Mutating a nanobody against an ArnR1-like winged helix protein

The target was an ArnR1-like winged helix-turn-helix domain-containing protein from a Candidatus Bathyarchaeota archaeon.

Target sequence: MTRRTRAEVILNILTLASNGVTKTRLMYHCNMNYMHFNRYLKELLEAELIQELKTNSAEGIIRKYKTTEKGMQLVEILRKAKEYINI

Starting nanobody, numbered sequentially along the chain: QVQLQESGGGLEQPGGSLRLSCATSGVISSIIEMGWYRQAPGKQRELVATFDIGGNTDYADFVEGRFTISRDNAKNTVYLQMNGLRPEDTAVYYCHADLVDAVRDIDLVYWGQGTQVTVSS

All structures and outcomes here were computed, and none has been tested in the lab.

Round 1 tried D58W in CDR2, where the binder's Asp58 lay against the target's Met35 and formed a salt bridge with its Arg39. Predicted binding was weaker than for the starting design. The mutant had no reliable placement on the target, perhaps because tryptophan gave up the charge pairing and added considerable bulk.

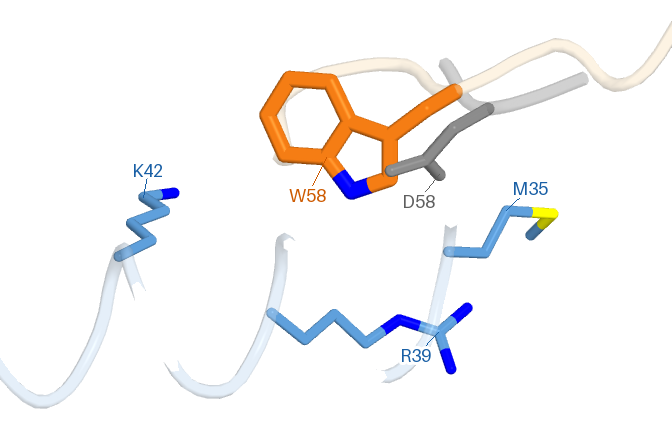
D58W near the target's Met35, Arg39 and Lys42, with the old side chain gray, the new one orange and target residues blue. Dashes in these pictures mark polar contacts in a single prediction; the text follows the consensus of the predictions, so the two can differ.

Round 2 made D107S in CDR3. The binder's Asp107 rested on the target's Thr22 and hydrogen bonded to the Thr24 side chain and the backbone of Lys23 and Thr24, while its own backbone paired with that of Arg63. The mutation was predicted to impair binding, and the binding mode became uncertain. A carboxylate can accept hydrogen bonds from several directions, which the shorter, neutral serine probably could not match.

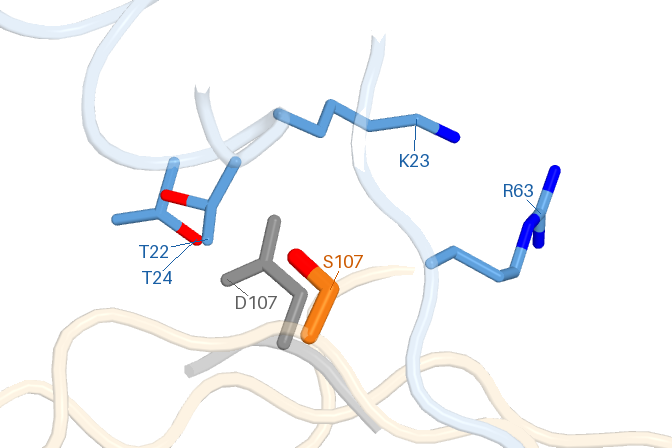
D107S with the target's Thr22, Lys23, Thr24 and Arg63.

Round 3 replaced the same hydrogen-bonding aspartate through D107Y. The result was a predicted loss, with no trustworthy docked structure. Since a small and a large hydroxyl-bearing residue both fell short, the site seemed to depend on aspartate's particular charge and shape.

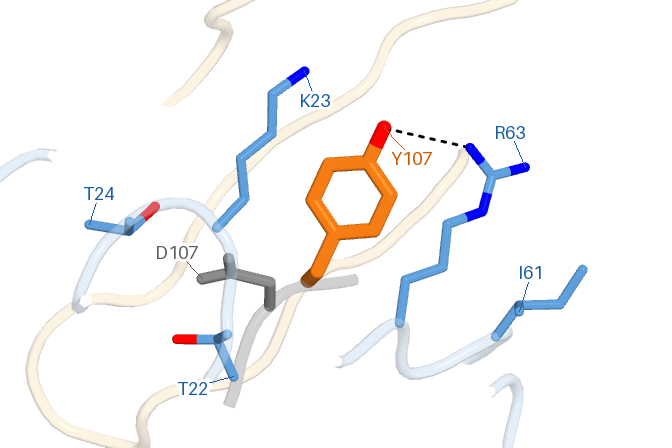
D107Y with the target's Thr22, Lys23, Thr24, Ile61 and Arg63.

Round 4 tested D105I at a CDR3 aspartate that only grazed the target's Thr22 and Arg25. This was computed to be unfavorable, and the complex was poorly defined. Such faint contacts hardly explained it, though a negative charge near an arginine can help without close packing.

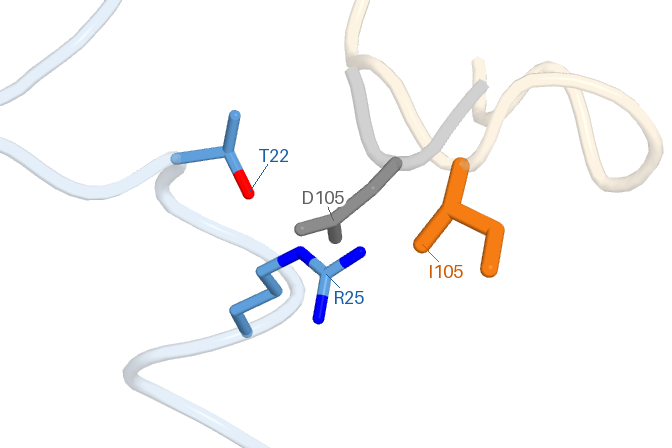
D105I beside the target's Thr22 and Arg25.

In round 5, I106T altered the CDR3 isoleucine that packed against the target's Ile62. The variant was predicted to bind more weakly and could not be placed with confidence. Threonine keeps the branched shape but is smaller and more polar, so it likely made a poorer partner for a hydrophobic side chain.

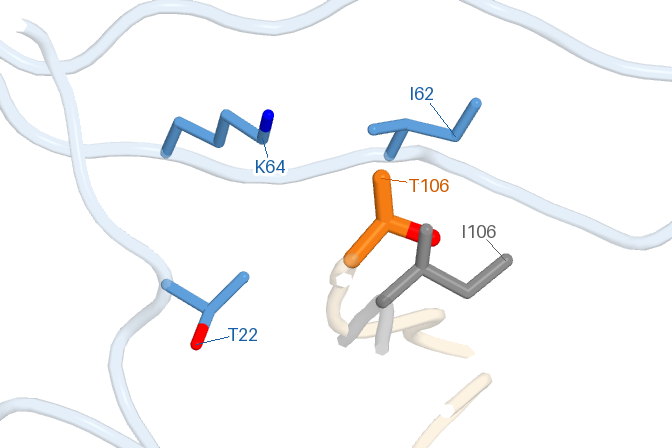
I106T with the target's Thr22, Ile62 and Lys64.

Round 6 returned to the binder's Asp105, in loose contact with the target's Thr22 and Arg25, with D105N. Predicted binding was weaker, and no dependable arrangement emerged. Asparagine nearly preserves aspartate's shape, so this and D105I together pointed to the charge as the useful feature.

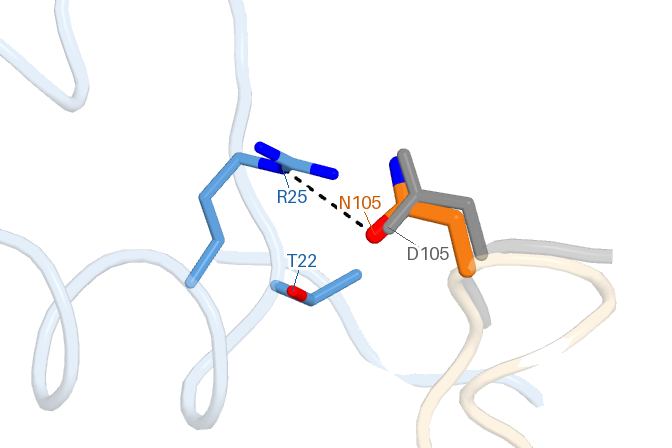
D105N beside the target's Thr22 and Arg25.

Round 7 introduced L108F in CDR3, where leucine sat against the target's Glu59, Gly60 and Ile62. It brought a predicted gain and became the running best. The binder's Phe108 touched the same residues, and its broad ring may have covered the flat surface around the glycine more fully. Elsewhere, the binder's Asp105 gained a hydrogen bond to the target's Thr22, and the binder's Gln1 reached the target's Glu59 and hydrogen bonded to the Ala58 backbone.

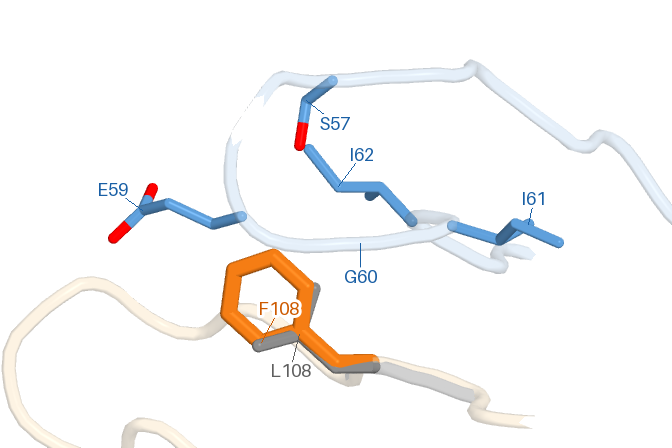
L108F with the target's Ser57, Glu59, Gly60, Ile61 and Ile62.

Round 8 added S29Y/G54D, in CDR1 and CDR2 respectively, at positions that had no consistent contact with the target. Predicted binding was much stronger, and both mutations joined the running best. The new Tyr29 hydrogen bonded to the target's Glu59, and the new Asp54 to the backbone of the target's Tyr34. The binder's Gln1 contacts disappeared, as did a salt bridge from its Glu33 to the target's Lys23. Bringing idle positions into contact plausibly outweighed those losses, but neither mutation was tried alone, so the credit could not be divided.

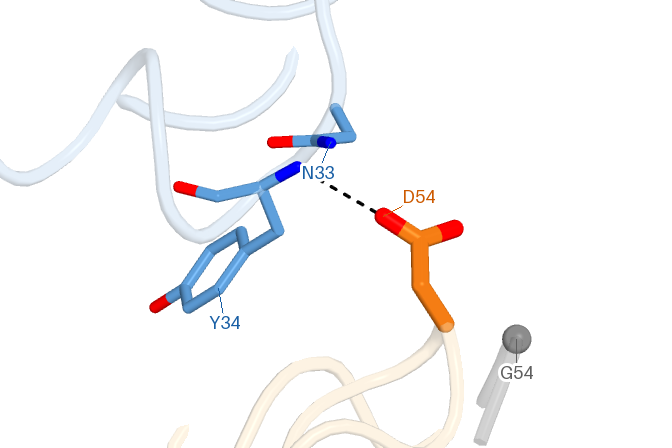
G54D with the target's Asn33 and Tyr34.

Round 9 tried V100H at a CDR3 valine that leaned on the target's Thr24. This was predicted to improve binding and was carried forward. Histidine kept the packing and added a hydrogen bond to Thr24, probably suiting a threonine better than valine, which has no polar side-chain atoms. The binder's Ile53 also came to rest on the target's Tyr34, while the binder's Tyr29 lost its bond to the target's Glu59.

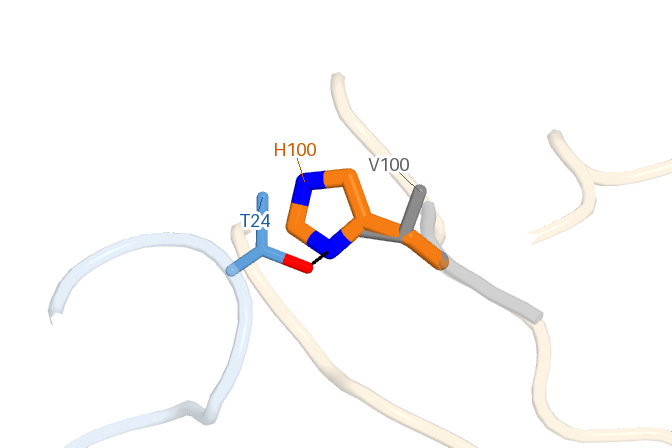
V100H next to the target's Thr24.

Round 10 made D52F in CDR2, where the aspartate packed against the target's Tyr34. Predicted binding was about the same, so the running best stayed. The phenylalanine spread across the target's Tyr34, Met35 and Asn38. The binder's Tyr29 and Glu33 recovered their links to the target's Glu59 and Lys23, and the binder's Asp54 packed against the target's Tyr34. However, the binder's Glu33 left that tyrosine and its Asn56 left the target's Met35, so the ring seemed to trade one set of contacts for another.

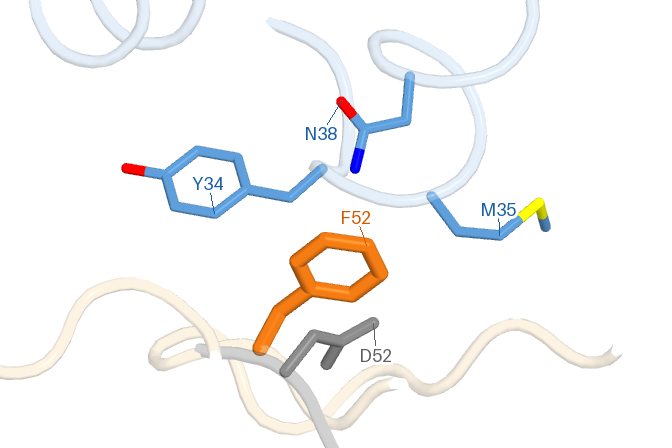
D52F with the target's Tyr34, Met35 and Asn38.

Round 11 revisited the isoleucine facing the target's Ile62, this time with I106N. The mutation was computed to be unfavorable. Asparagine still touched Ile62, but the neighboring binder residue Asp105 lost its hydrogen bond to the target's Thr22. Like the threonine result, this suggested that a hydrophobic side chain fitted best here and might also steady the loop.

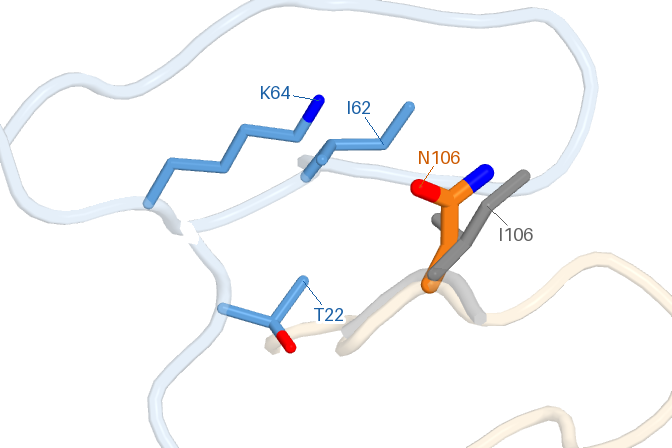
I106N with the target's Thr22, Ile62 and Lys64.

Round 12 combined I32W/F108R. The binder's Ile32, in CDR1, packed against the target's Tyr34, and the binder's Phe108 covered the target's Glu59, Gly60 and Ile62. A large predicted loss followed, with no credible bound structure. Crowding near the tyrosine and swapping a flat ring for a flexible, charged chain were both possible causes, which this round alone could not separate.

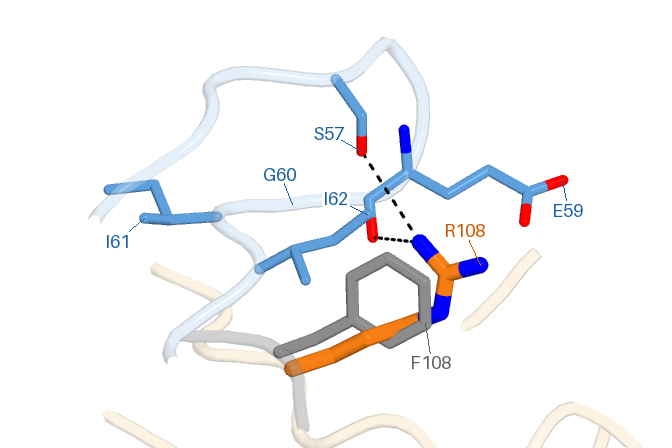
F108R with the target's Ser57, Glu59, Gly60, Ile61 and Ile62.

Round 13 tested S30D/V109E. The binder's Ser30, in CDR1, had no lasting target contact, while its Val109, in CDR3, paired backbone to backbone with the target's Ile61 and packed against Ile61 and Arg63. Predicted binding was essentially unchanged, and neither mutation was kept. The new Asp30 remained out of contact. The new Glu109 retained valine's interactions and added salt bridges to the target's Lys54 and Arg63. Surface salt bridges often earn little because the charges must shed water to pair, which may have applied here.

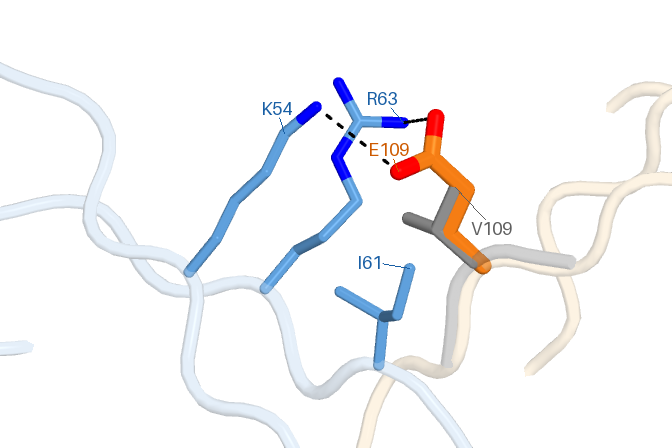
V109E with the target's Lys54, Ile61 and Arg63.

Round 14 took I32W by itself, replacing the isoleucine that lay on the target's Tyr34. The design was predicted to bind more weakly. Tryptophan reached the target's Thr24, Met27, Tyr28 and Tyr34 and hydrogen bonded to Thr24, and the binder's Asp98 gained a hydrogen bond to Tyr34. Yet the binder's Glu33 and Asp54 lost their hydrogen bonds to that tyrosine, and the binder's Ile53 lost its packing there. The large ring apparently disrupted its neighbors. As the loss was smaller than in round 12, F108R had probably done harm of its own.

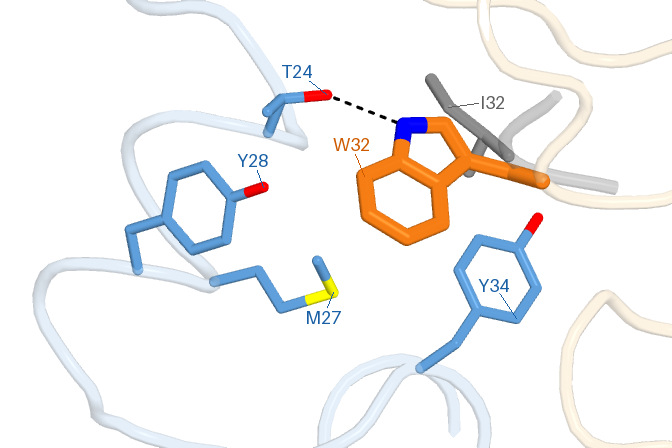
I32W among the target's Thr24, Met27, Tyr28 and Tyr34.

Round 15 made N56T in CDR2, where asparagine touched the target's Met35. The mutation was computed to be neutral and was not retained. Threonine made the same contact, suggesting that either small polar residue could serve. The binder's Asp105 lost a salt bridge it had acquired with the target's Arg25, at no evident cost.

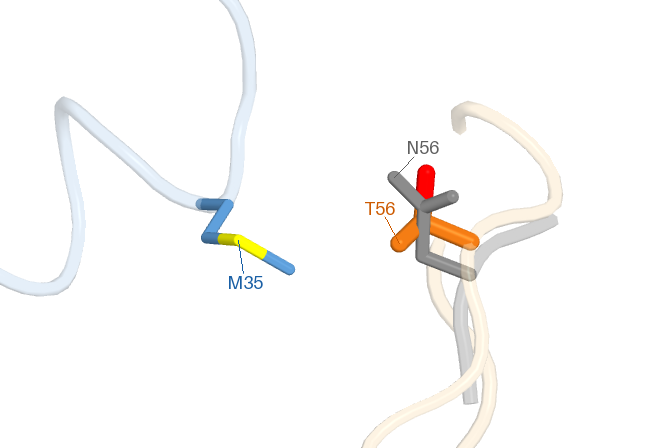
N56T beside the target's Met35.

Round 16 paired D52F/N56T, at the binder positions resting on the target's Tyr34 and Met35 respectively. Predicted binding stayed level with the running best, which was left as it was. The phenylalanine and its neighbors rearranged much as in round 10, while the threonine packed against the target's Asn33 and hydrogen bonded to the Met35 backbone. The binder's His100 lost its hydrogen bond to the target's Thr24, so gains and losses may again have canceled.

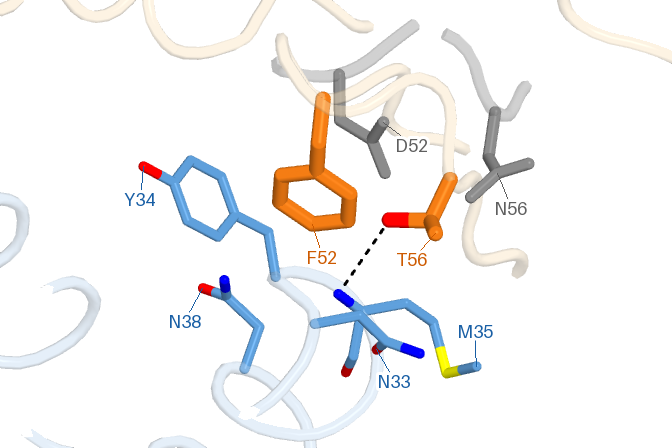
D52F/N56T with the target's Asn33, Tyr34, Met35 and Asn38.

Round 17 tried N56T/V109E, changing the asparagine on the target's Met35 and the valine against the target's Ile61 and Arg63. There was no clear change in predicted binding, and the pair was set aside. Threonine stayed on Met35. Glutamate again bridged to the target's Lys54 and Arg63 and kept the backbone pairing with Ile61, though it no longer packed against that residue. The backbone bond, available to either amino acid, may have mattered more than the side chain.

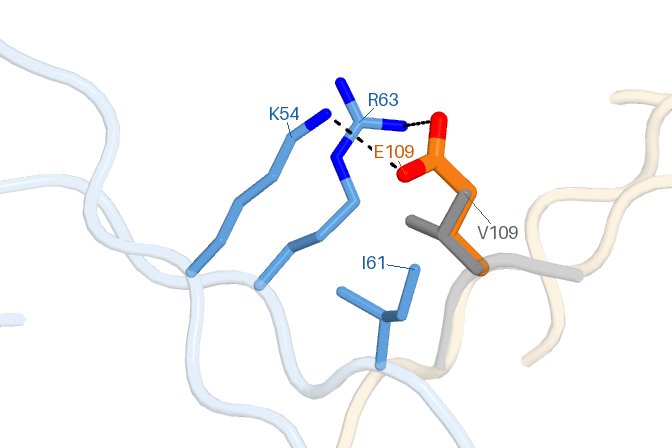
V109E with the target's Lys54, Ile61 and Arg63.

Round 18 tested D52F/L99M. The binder's Asp52 touched the target's Tyr34, whereas the binder's Leu99, in CDR3, made no regular contact. Predicted binding was comparable to the running best, so neither was adopted. Methionine also stayed clear of the target, and phenylalanine reproduced the exchange of contacts from round 10, leaving L99M with no apparent effect.

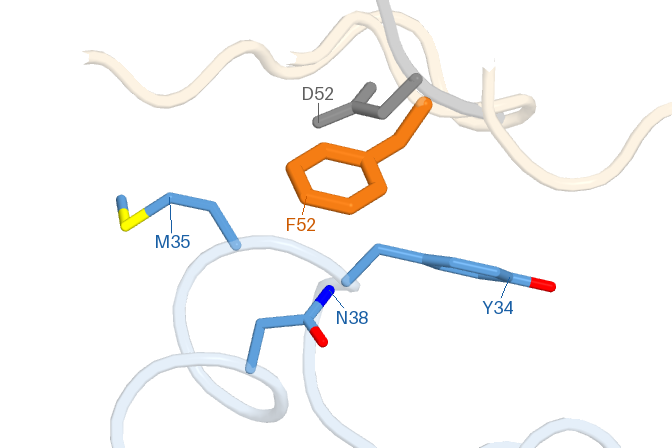
D52F with the target's Tyr34, Met35 and Asn38.

The best design overall was the one from round 9, carrying S29Y/G54D/V100H/L108F. It was predicted to bind much more tightly than the starting nanobody, with a confidently modelled interface.

Final sequence: QVQLQESGGGLEQPGGSLRLSCATSGVIYSIIEMGWYRQAPGKQRELVATFDIDGNTDYADFVEGRFTISRDNAKNTVYLQMNGLRPEDTAVYYCHADLHDAVRDIDFVYWGQGTQVTVSS

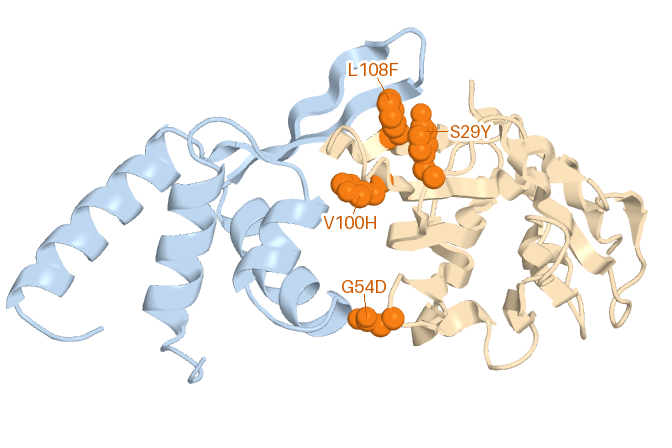
The final complex, with the target pale blue, the binder pale orange and the side chains that differ from the start as orange spheres.

The predictions favored a CDR3 that gripped two neighboring parts of the target. Against the target's Thr22 to Arg25, they preferred aspartate at binder positions 105 and 107, and histidine over valine at 100. Along the target's Glu59 to Arg63, they preferred hydrophobic isoleucine at binder position 106 and aromatic phenylalanine at 108, with backbone pairing from 107 and 109. The binder's Asp98 and Arg104 added salt bridges to the target's Arg63 and Glu59, and the binder's Tyr110 bonded to the Glu59 backbone, though these positions were never varied.

The other anchor was the target's Tyr34, surrounded by the binder's Ile32, Glu33, Asp52, Ile53 and Asp54. The predictions favored this mix of modest-sized nonpolar and hydrogen-bonding side chains, with Asp54 and Tyr29 supported only as a pair. They tolerated phenylalanine at binder position 52, threonine at 56 and glutamate at 109 without rewarding the extra contacts. They argued against removing the charge at 105 or 107, polar residues at 106, tryptophan at 32 or 58, and probably arginine at 108.